# Antibody Fv edits at the interface with a (2Fe-2S) ferredoxin domain

The target is a (2Fe-2S) ferredoxin domain-containing protein from Pseudomonadota.

Target sequence (residues unprefixed): MKGGATTIYVCMNTDCKSRGAQSVIDALQAHLEKSGKTEFKVEPYICFSACNSGPNVVVTDQRCWLSGVQPSDAKNIVRYLQGGPPVERLQGKNDPDLEEMIFSLIDAGLISD

Starting Fv (heavy chain H:, light chain L:, each numbered sequentially): VH: QVQLVQSGAEVKKPGSSVKVSCKASGGTSDVLMISWVRQAPGQGLEWMGWIVITSDIINYAQKFQGRVIITADESSNTAYMELNSLKSEDTAVYYCAKIRREKSEEGSGYYFVGLDIWGQGTMVTVSS VL: DIVLTQTPLSLPVSLGDQASISCRSSQSLEDFDGDNFLHWYLQKPGQSPKLLIYKGSDRYSGVPDRFSGSGSGTDFTLKISRVEAEDLGVYFCSQNFDFLRTTFGAGTKLELK

Modelled complex:
Amino acid sequence: MKGGATTIYVCMNTDCKSRGAQSVIDALQAHLEKSGKTEFKVEPYICFSACNSGPNVVVTDQRCWLSGVQPSDAKNIVRYLQGGPPVERLQGKNDPDLEEMIFSLIDAGLISD
Amino acid sequence: QVQLVQSGAEVKKPGSSVKVSCKASGGTSDVLMISWVRQAPGQGLEWMGWIVITSDIINYAQKFQGRVIITADESSNTAYMELNSLKSEDTAVYYCAKIRREKSEEGSGYYFVGLDIWGQGTMVTVSS
Amino acid sequence: DIVLTQTPLSLPVSLGDQASISCRSSQSLEDFDGDNFLHWYLQKPGQSPKLLIYKGSDRYSGVPDRFSGSGSGTDFTLKISRVEAEDLGVYFCSQNFDFLRTTFGAGTKLELK
């Protein structure tokens, strides 16, 4: 049984802001509201030092790291998180060992929650 | 306050390995995260990696990937750095240092903000 | 990789002089909160390095107020208002922004003329 909403983190560091991270947050929130989906929430998050491929969207519960996200991706991202098809353009941009290290730090509460 | 005490100096032959220990002592309520940094004679500082003692989360410098093994023993608050296939250019002082964490002003997490407590250093000399 | 360039590499001074050391980063070290992940260390002869300044401008506990850090983004400066004998040694800047990986500048040797 899942407890609470799954958090969709959007990186809001300076470089990610300049690449449109706020618009990504807004599009995800608007899609979730329009569709009535309460199992997800969107939160800004501290940079993982990967802003050169931003905007980044991270869902640690699913070990999901999406890069180069645009607002138009919101529907496909939510569908993917619910078991839908991968959003291939947005995946595989970082060393998977570095991604897992960051996921593990977040799970352990050792960096930004 | 935390203190870091390292194992003693070592003289090694090329092709061998060295394992340096770093024991943390003193009271702390914070999670111990230990970084390894080396310094060849007359040279600058070179980061090798860090470890979280309680959970074995590890971050290696790319230069040392495949040659360095960083481990920890939570029960003794000790971190270890093992460097394999030693060469003469590995002659250096090897330091451990504690990563300082600062709580975010929003109260929602922690930042890593430098290396605030350093061990005394361990001289490793690699010579034939 | 984030490269830190320190200038000068050697800084001869007389006691009582003001000293200024520059550190330039190949990419911004500033997060969305405005914190800069740039730190300064002093290594005196025969000693371990010691933390002086963290987050660009914050003095570590016990560091005299004659040390000050300034700058943001890519350009950082460490100043010593009046150099004392115990200030002699090598100064390093360091960053830990890139996937929490650390790099150091090459160092600046502060030495007597």

All structures and binding outcomes here are computed, and none is measured.

## CDR-H2 and the CDR3 loops

Assuming the binder acquires H:Ile57→Leu and H:Phe112→Tyr, the complex is predicted to be far less stable. In the starting design, H:Ile57 rests against the helical residues Ser104 and Leu105, and H:Phe112 against Ile111. The variant cannot be placed reliably, so its contacts are unknown. A hydroxyl beside nonpolar Ile111 may be costly, although the altered branching at H:57 could also matter. The starting design remains the running best.

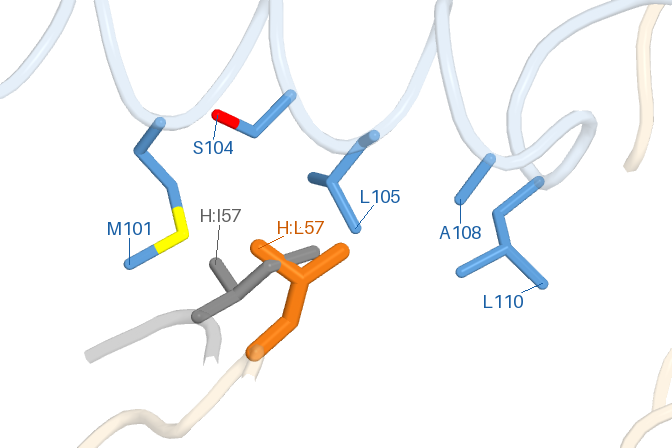
H:Ile57→Leu near Met101, Ser104 and Leu105, with the old side chain in gray, the new one in orange and target residues in blue. Only one of the repeated predictions is pictured each time, with dashes for its possible hydrogen bonds; the text counts only contacts that most of the models share.

Upon H:Ile57→Thr, H:Gly109→Ala and L:Phe97→Tyr, the complex is expected to form more readily. H:Thr57 keeps Ser104 and Leu105 and adds Met101. Whereas H:Gly109 only grazes the target's C-terminal tail, H:Ala109 lies against Tyr9 and Tyr45, its backbone hydrogen-bonding to Tyr9. L:Tyr97 replaces glancing contacts with packing against Asn13 and Ile46.

The pose also shifts: H:Met33 reaches Leu110 and H:Ser108 bonds to Lys41 and Glu43, while L:Phe99 leaves Ser49, Trp65 and Leu98. Engagement of the target's strands plausibly explains the gain, but no single edit can be credited. All three are carried forward.

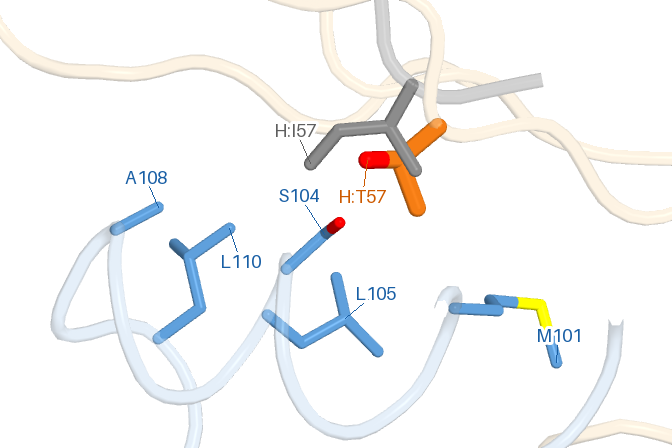
H:Ile57→Thr beside target Met101, Ser104 and Leu105.

With H:Val52→Ile, L:Tyr97→Gln and L:Phe99→Tyr, modelled binding drops sharply. In the running best, H:Val52 touches Leu110, L:Tyr97 meets Asn13 and Ile46, and L:Phe99 lies on Ile102 and Leu105. No dependable pose emerges for the variant. It removes a packing ring and adds bulk or polarity at hydrophobic contacts, any of which might be responsible.

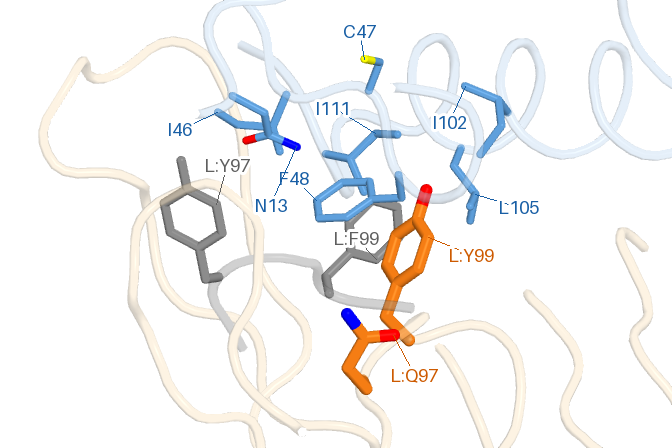
L:Phe99→Tyr and L:Tyr97→Gln with target Asn13, Ile46, Ile102 and Leu105.

If the binder instead takes H:Ser108→Arg and L:Phe99→Trp, the predicted complex is much less stable. H:Ser108 hydrogen-bonds to Lys41 and Glu43 and pairs its backbone with that of Asp113. Arginine may be too long for this site, and tryptophan too broad for the surface of Ile102 and Leu105, but the variant's placement is too uncertain to tell. Neither edit is kept.

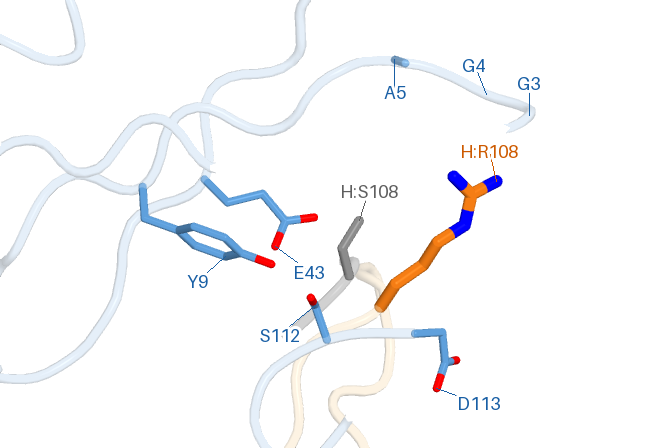
H:Ser108→Arg near target Tyr9, Glu43, Ser112 and Asp113.

Upon H:Val52→Met, H:Tyr111→Ile and L:Tyr97→Gln, the modelled complex forms far less readily. Both tyrosines contact Ile46 in the running best, with H:Tyr111 also covering Tyr45, and H:Val52 sits against Leu110. Loss of aromatic cover around Ile46 is a reasonable explanation, although there is no trustworthy pose to check it against. The running best is unchanged.

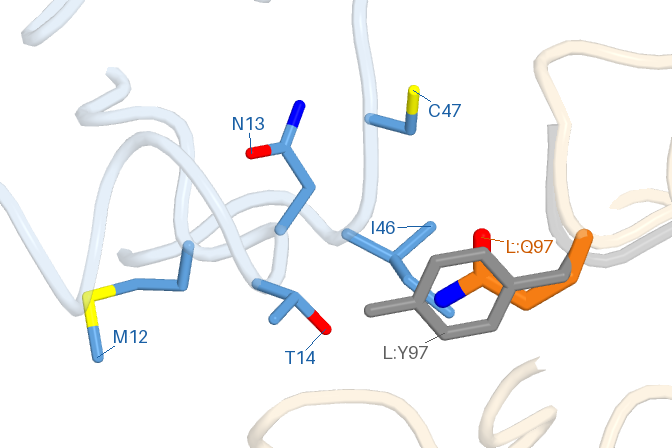
L:Tyr97→Gln, overlaid on the earlier design's pose, with target Asn13, Ile46 and Cys47.

## CDR-H3 and its light-chain neighbours

With H:Tyr110→Ser and H:Tyr111→Asp, predicted binding falls steeply. H:Tyr110 runs along Leu110, Ile111 and Ser112 and hydrogen-bonds to Asp113, while H:Tyr111 covers Tyr45 and Ile46. The new residues cannot be located with confidence. Short polar side chains probably cannot replace this packing, and aspartate would bring a charge to a largely nonpolar patch. The pair is discarded.

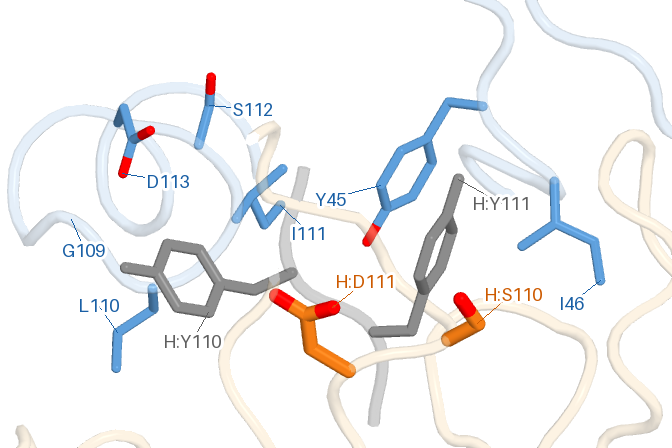
H:Tyr110→Ser and H:Tyr111→Asp, overlaid on the earlier design's pose, with target Tyr45, Ile46 and Leu110 to Asp113.

Assuming the binder acquires H:Val31→Pro, H:Tyr110→Phe, L:Phe99→Pro and L:Leu100→Phe, the complex is predicted to be more stable. H:Pro31 retains the contact with Leu110. H:Phe110 gives up hydrogen bonds to Asp113 and Tyr45 but preserves the tail packing and the backbone pairing with Ile111. H:Tyr111 loses touch with Tyr45.

In CDR-L3, L:Pro99 now meets Ile46 and Cys47. L:Phe100, replacing a leucine without a persistent contact, takes over Ile102 and Leu105 from L:Phe99 and adds Met101 and Ile111. Fuller coverage of this hydrophobic surface may underlie the gain, though the edits are not separated. All four enter the running best.

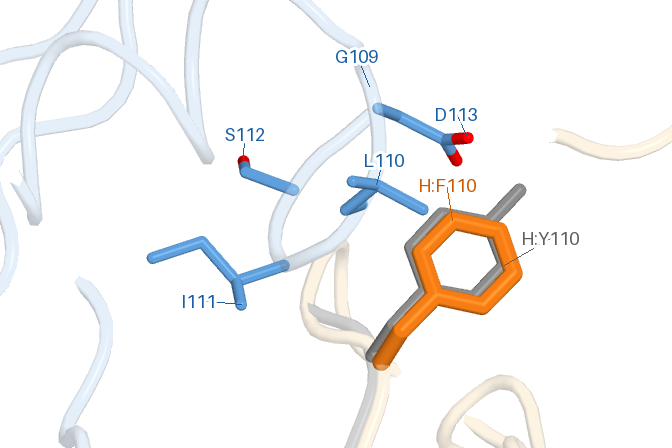
H:Tyr110→Phe alongside target Leu110, Ile111, Ser112 and Asp113.

Upon H:Asp30→Glu, H:Gly107→Thr and L:Thr102→Tyr, the complex is expected to form about as readily as before. Neither H:30 nor L:102 engages the target consistently, before or after. H:Thr107 settles against Glu43 and Pro44, where glycine only brushes Glu43. Elsewhere, H:Phe110 gains Asp113 and H:Phe112 loses Ile111, so the changes may offset one another. The variant is not retained.

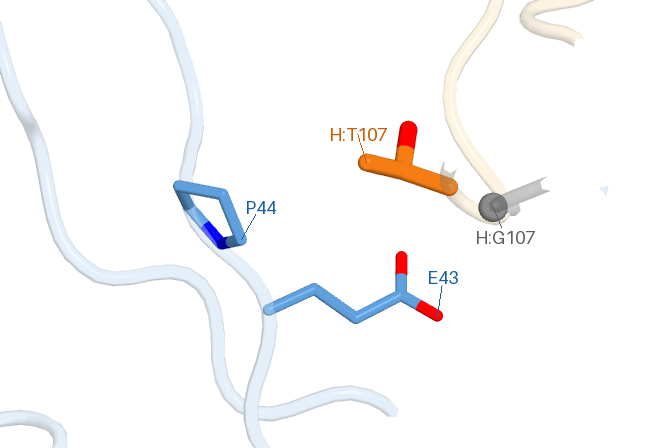
H:Gly107→Thr beside target Glu43 and Pro44.

With H:Gly107→Thr and L:Phe37→Arg, modelled binding rises. H:Thr107 again meets Glu43 and Pro44, and L:Arg37 lies against Ile46 as the phenylalanine does. H:Tyr111 regains Tyr45 and hydrogen-bonds to the Ile46 backbone, H:Phe110 exchanges Leu110 for Asp113, and L:Tyr97 releases Ile46.

Since the threonine also appears in the preceding, neutral variant, the arginine may be what matters, perhaps by helping to position H:Tyr111. The accompanying edits differ, however, so this remains an inference. Both edits are carried forward.

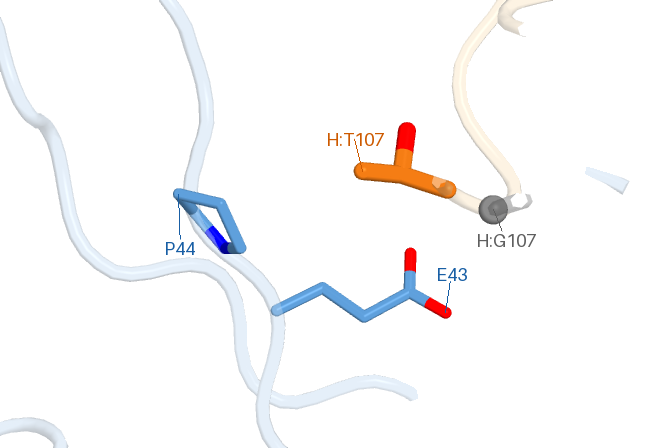
H:Gly107→Thr with target Glu43 and Pro44.

If the binder takes H:Thr54→Ser, H:Thr57→Val, H:Phe110→Tyr and L:Tyr97→Phe, the computed complex is far less stable. Local contacts do not explain this: H:54 still lacks a regular partner, H:Val57 and L:Phe97 keep their predecessors' contacts, and H:Tyr110 adds a hydrogen bond to Asp113.

Nearby, H:Ser108 loses its bonds to Lys41 and Asp113, and H:Ala109 its bond to Tyr9. New bonds link H:Ser108 to Tyr9 and H:Arg101 to the backbone of target Gly109. This rearranged network may be less favorable. The running best stands.

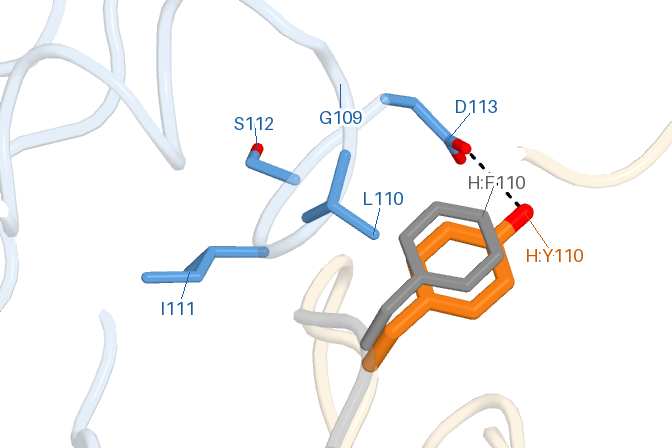
H:Phe110→Tyr alongside target Ile111, Ser112 and Asp113.

## The target's loops around Asn13, Ile46 and Ile111

Upon L:Tyr97→Trp and L:Asp98→Pro, the complex is predicted to form much less readily. L:Tyr97 touches Asn13, while L:Asp98 contacts Cys47 and hydrogen-bonds to Ser49. Proline lacks both a polar side chain and an amide hydrogen, and tryptophan needs more room, so either could disturb this edge. The variant has no well-defined pose and is set aside.

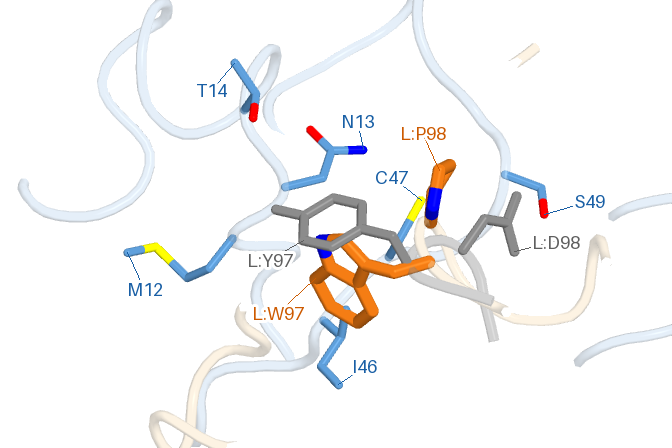
L:Tyr97→Trp and L:Asp98→Pro, overlaid on the earlier design's pose, with target Asn13, Cys47 and Ser49.

With H:Asn59→Ser, H:Arg101→Gly, H:Phe112→Tyr and L:Arg101→Pro, computed binding drops heavily. In the running best, H:Asn59 touches Met101, H:Arg101 lies against Leu110 and bonds to its backbone, and H:Phe112 meets Leu105 and Ile111. L:Arg101 merely skims Ser49. The new contacts are unresolved, but glycine cannot reproduce arginine's reach. Tyrosine at H:112 again accompanies a large loss, suggesting, without isolating, a preference for a nonpolar ring. None of these edits is kept.

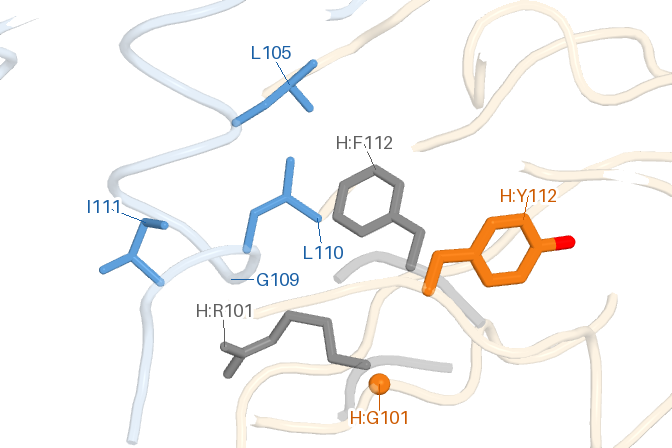
H:Phe112→Tyr and H:Arg101→Gly near target Leu105, Leu110 and Ile111.

Assuming the binder acquires H:Thr57→Lys, H:Phe112→Leu and L:Phe32→Leu, the complex is expected to be far less stable. L:Phe32 spans Met12, Pro44, Tyr45 and Ile46, and H:Phe112 bridges Leu105 and Ile111. Leucine may cover these surfaces less fully, while lysine would put a long, charged side chain beside Met101 and Leu105. No reliable pose distinguishes these possibilities, and the running best is unchanged.

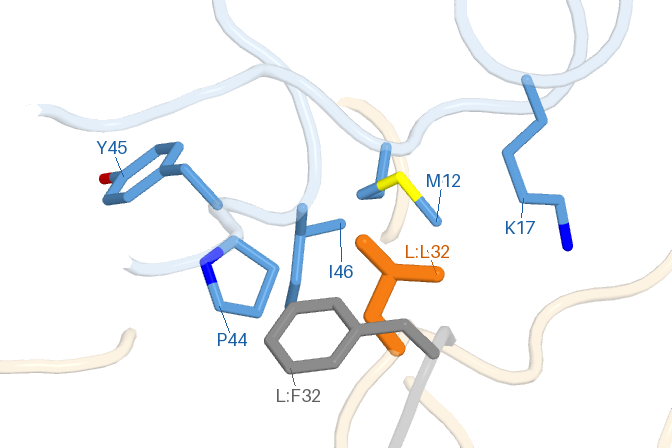
L:Phe32→Leu, overlaid on the earlier design's pose, with target Met12, Pro44, Tyr45 and Ile46.

## The target's strands, helix and tail

Upon H:Ser108→Arg and H:Ala109→Val, the modelled complex forms far less readily. The serine's bonds to Lys41, Glu43 and Asp113 disappear, leaving H:Arg108 with a backbone hydrogen bond to Ser112. H:Val109 keeps Tyr45 but loses Tyr9, and H:Tyr111 no longer bonds to the Ile46 backbone.

H:Arg101 gains a bond to target Gly109, and H:Phe110 picks up Tyr45 and Leu110, apparently without compensating. The larger pair probably prevents this part of CDR-H3 from lying close to the strands. Both edits are dropped.

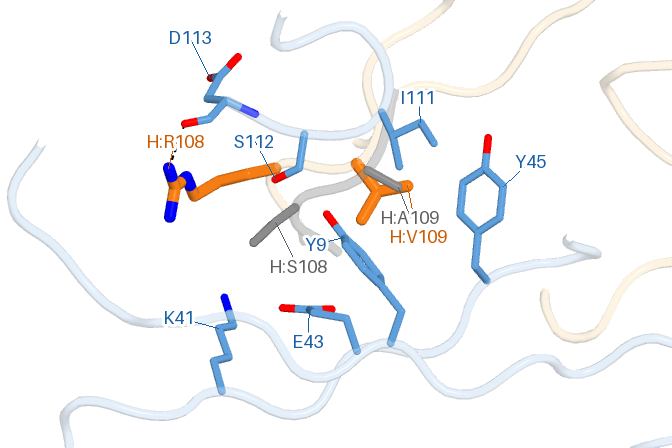
H:Ser108→Arg and H:Ala109→Val with target Tyr9, Lys41, Glu43, Tyr45 and Asp113.

With H:Thr57→Val, H:Arg101→Tyr, H:Phe110→Tyr and L:Pro99→Phe, predicted binding declines greatly. The original residues contact, respectively, the helix around Ser104, Leu110, the end of the tail, and Ile46 with Cys47. Their replacements have no credible placement. Tyrosine may fail to reproduce arginine's bond to Leu110, but H:Val57 and H:Tyr110 also occur together in an earlier unfavorable variant, so the cause is open. The running best stays.

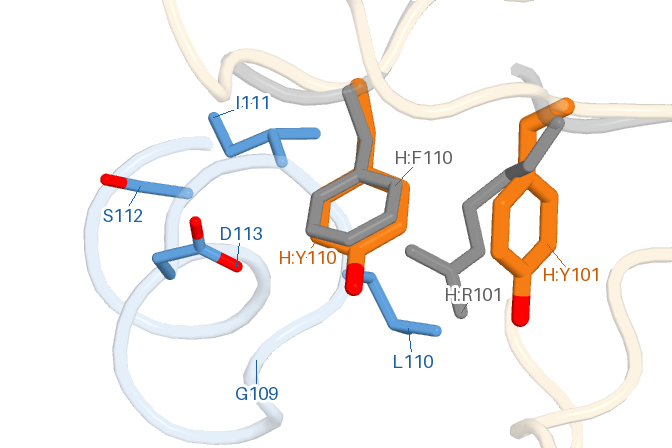
H:Phe110→Tyr and H:Arg101→Tyr, overlaid on the earlier design's pose, with target Gly109 to Asp113.

If the binder takes H:Met33→Ala, H:Arg101→Tyr and L:Phe100→Leu, the predicted complex is much less stable. H:Met33 and H:Arg101 both press against Leu110, while L:Phe100 reaches Tyr45, Met101, Ile102, Leu105 and Ile111. Smaller residues at H:33 and L:100 would be expected to thin this packing, and the bond to Leu110 is again at risk, though the variant's geometry is uncertain. It is not carried forward.

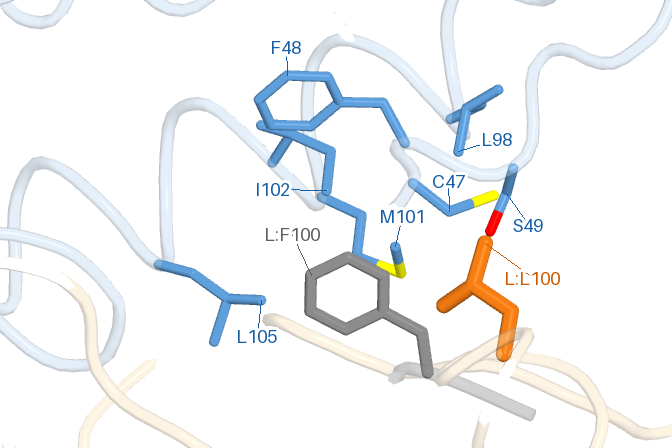
L:Phe100→Leu, overlaid on the earlier design's pose, with target Met101, Ile102 and Leu105.

Upon H:Thr107→Ala, H:Ser108→Asn, H:Tyr111→Asn and L:Asp98→Gly, the complex is computed to form far less readily. In the running best, these positions follow the target from Lys41 to Ser49, combining hydrogen bonds with packing against Pro44, Tyr45, Ile46 and Cys47. No convincing pose is obtained. Altering so much of this stretch probably weakens several supports at once, and the edits are not adopted.

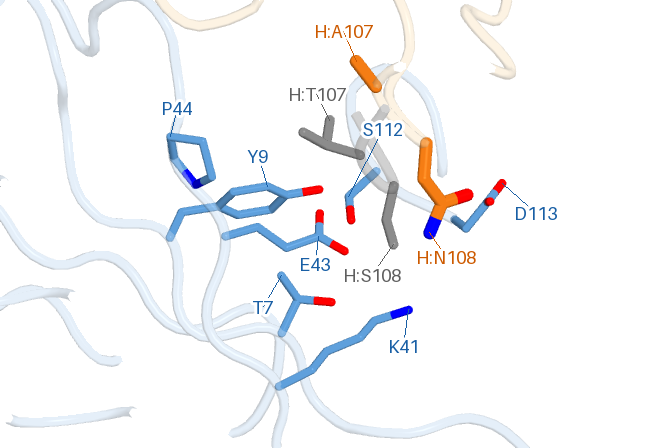
H:Ser108→Asn and H:Thr107→Ala near target Lys41, Glu43, Pro44 and Asp113.

## The interface as a whole

The overall best design carries H:Val31→Pro, H:Ile57→Thr, H:Gly107→Thr, H:Gly109→Ala, H:Tyr110→Phe, L:Phe37→Arg, L:Phe97→Tyr, L:Phe99→Pro and L:Leu100→Phe. It is predicted to bind far better than the starting Fv, and its interface is modelled with confidence.

Final Fv: VH: QVQLVQSGAEVKKPGSSVKVSCKASGGTSDPLMISWVRQAPGQGLEWMGWIVITSDTINYAQKFQGRVIITADESSNTAYMELNSLKSEDTAVYYCAKIRREKSEETSAFYFVGLDIWGQGTMVTVSS VL: DIVLTQTPLSLPVSLGDQASISCRSSQSLEDFDGDNRLHWYLQKPGQSPKLLIYKGSDRYSGVPDRFSGSGSGTDFTLKISRVEAEDLGVYFCSQNYDPFRTTFGAGTKLELK

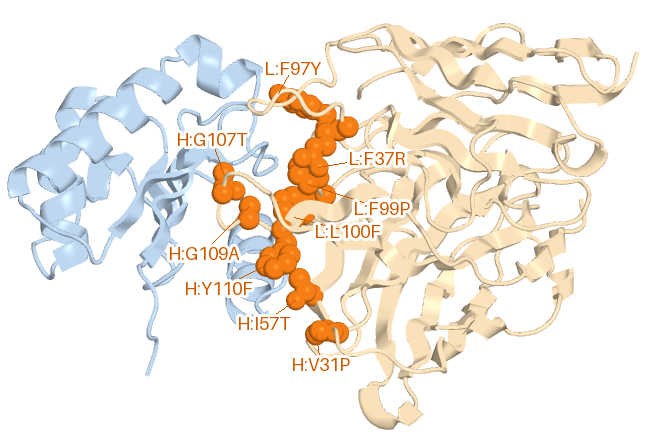
The whole final complex, with the target in pale blue, the binder in pale orange and side chains that differ from the start as orange spheres.

Because every variant combines edits, preferences at single positions are inferences. The predictions favor broad hydrophobic coverage of Met101, Ile102, Leu105 and Ile111, supplied by the rings of H:Trp50, H:Phe112 and L:Phe100, with compact H:Thr57 alongside. Leu110 is surrounded by nonpolar H:Pro31, H:Met33 and H:Val52, and H:Arg101 bonds to its backbone. Farther along the tail, aromatic H:Phe110 pairs its backbone with Ile111, and H:Lys103 forms a salt bridge with Asp113.

Against the strands, the predictions favor small residues, H:Thr107, H:Ser108 and H:Ala109, which allow the loop to hydrogen-bond to Tyr9, Lys41 and Glu43. Around Tyr45 and Ile46, they favor the rings of H:Tyr111 and L:Phe32, supported by L:Arg37 and L:Pro99, with L:Tyr97 and L:Asp98 meeting Asn13 and Ser49.

They disfavor combinations that enlarge H:108 or H:109, replace the interface rings with smaller side chains, remove H:Arg101, or add a hydroxyl at H:112. An added hydrogen bond is no assurance of better predicted binding when the existing CDR-H3 network is disturbed.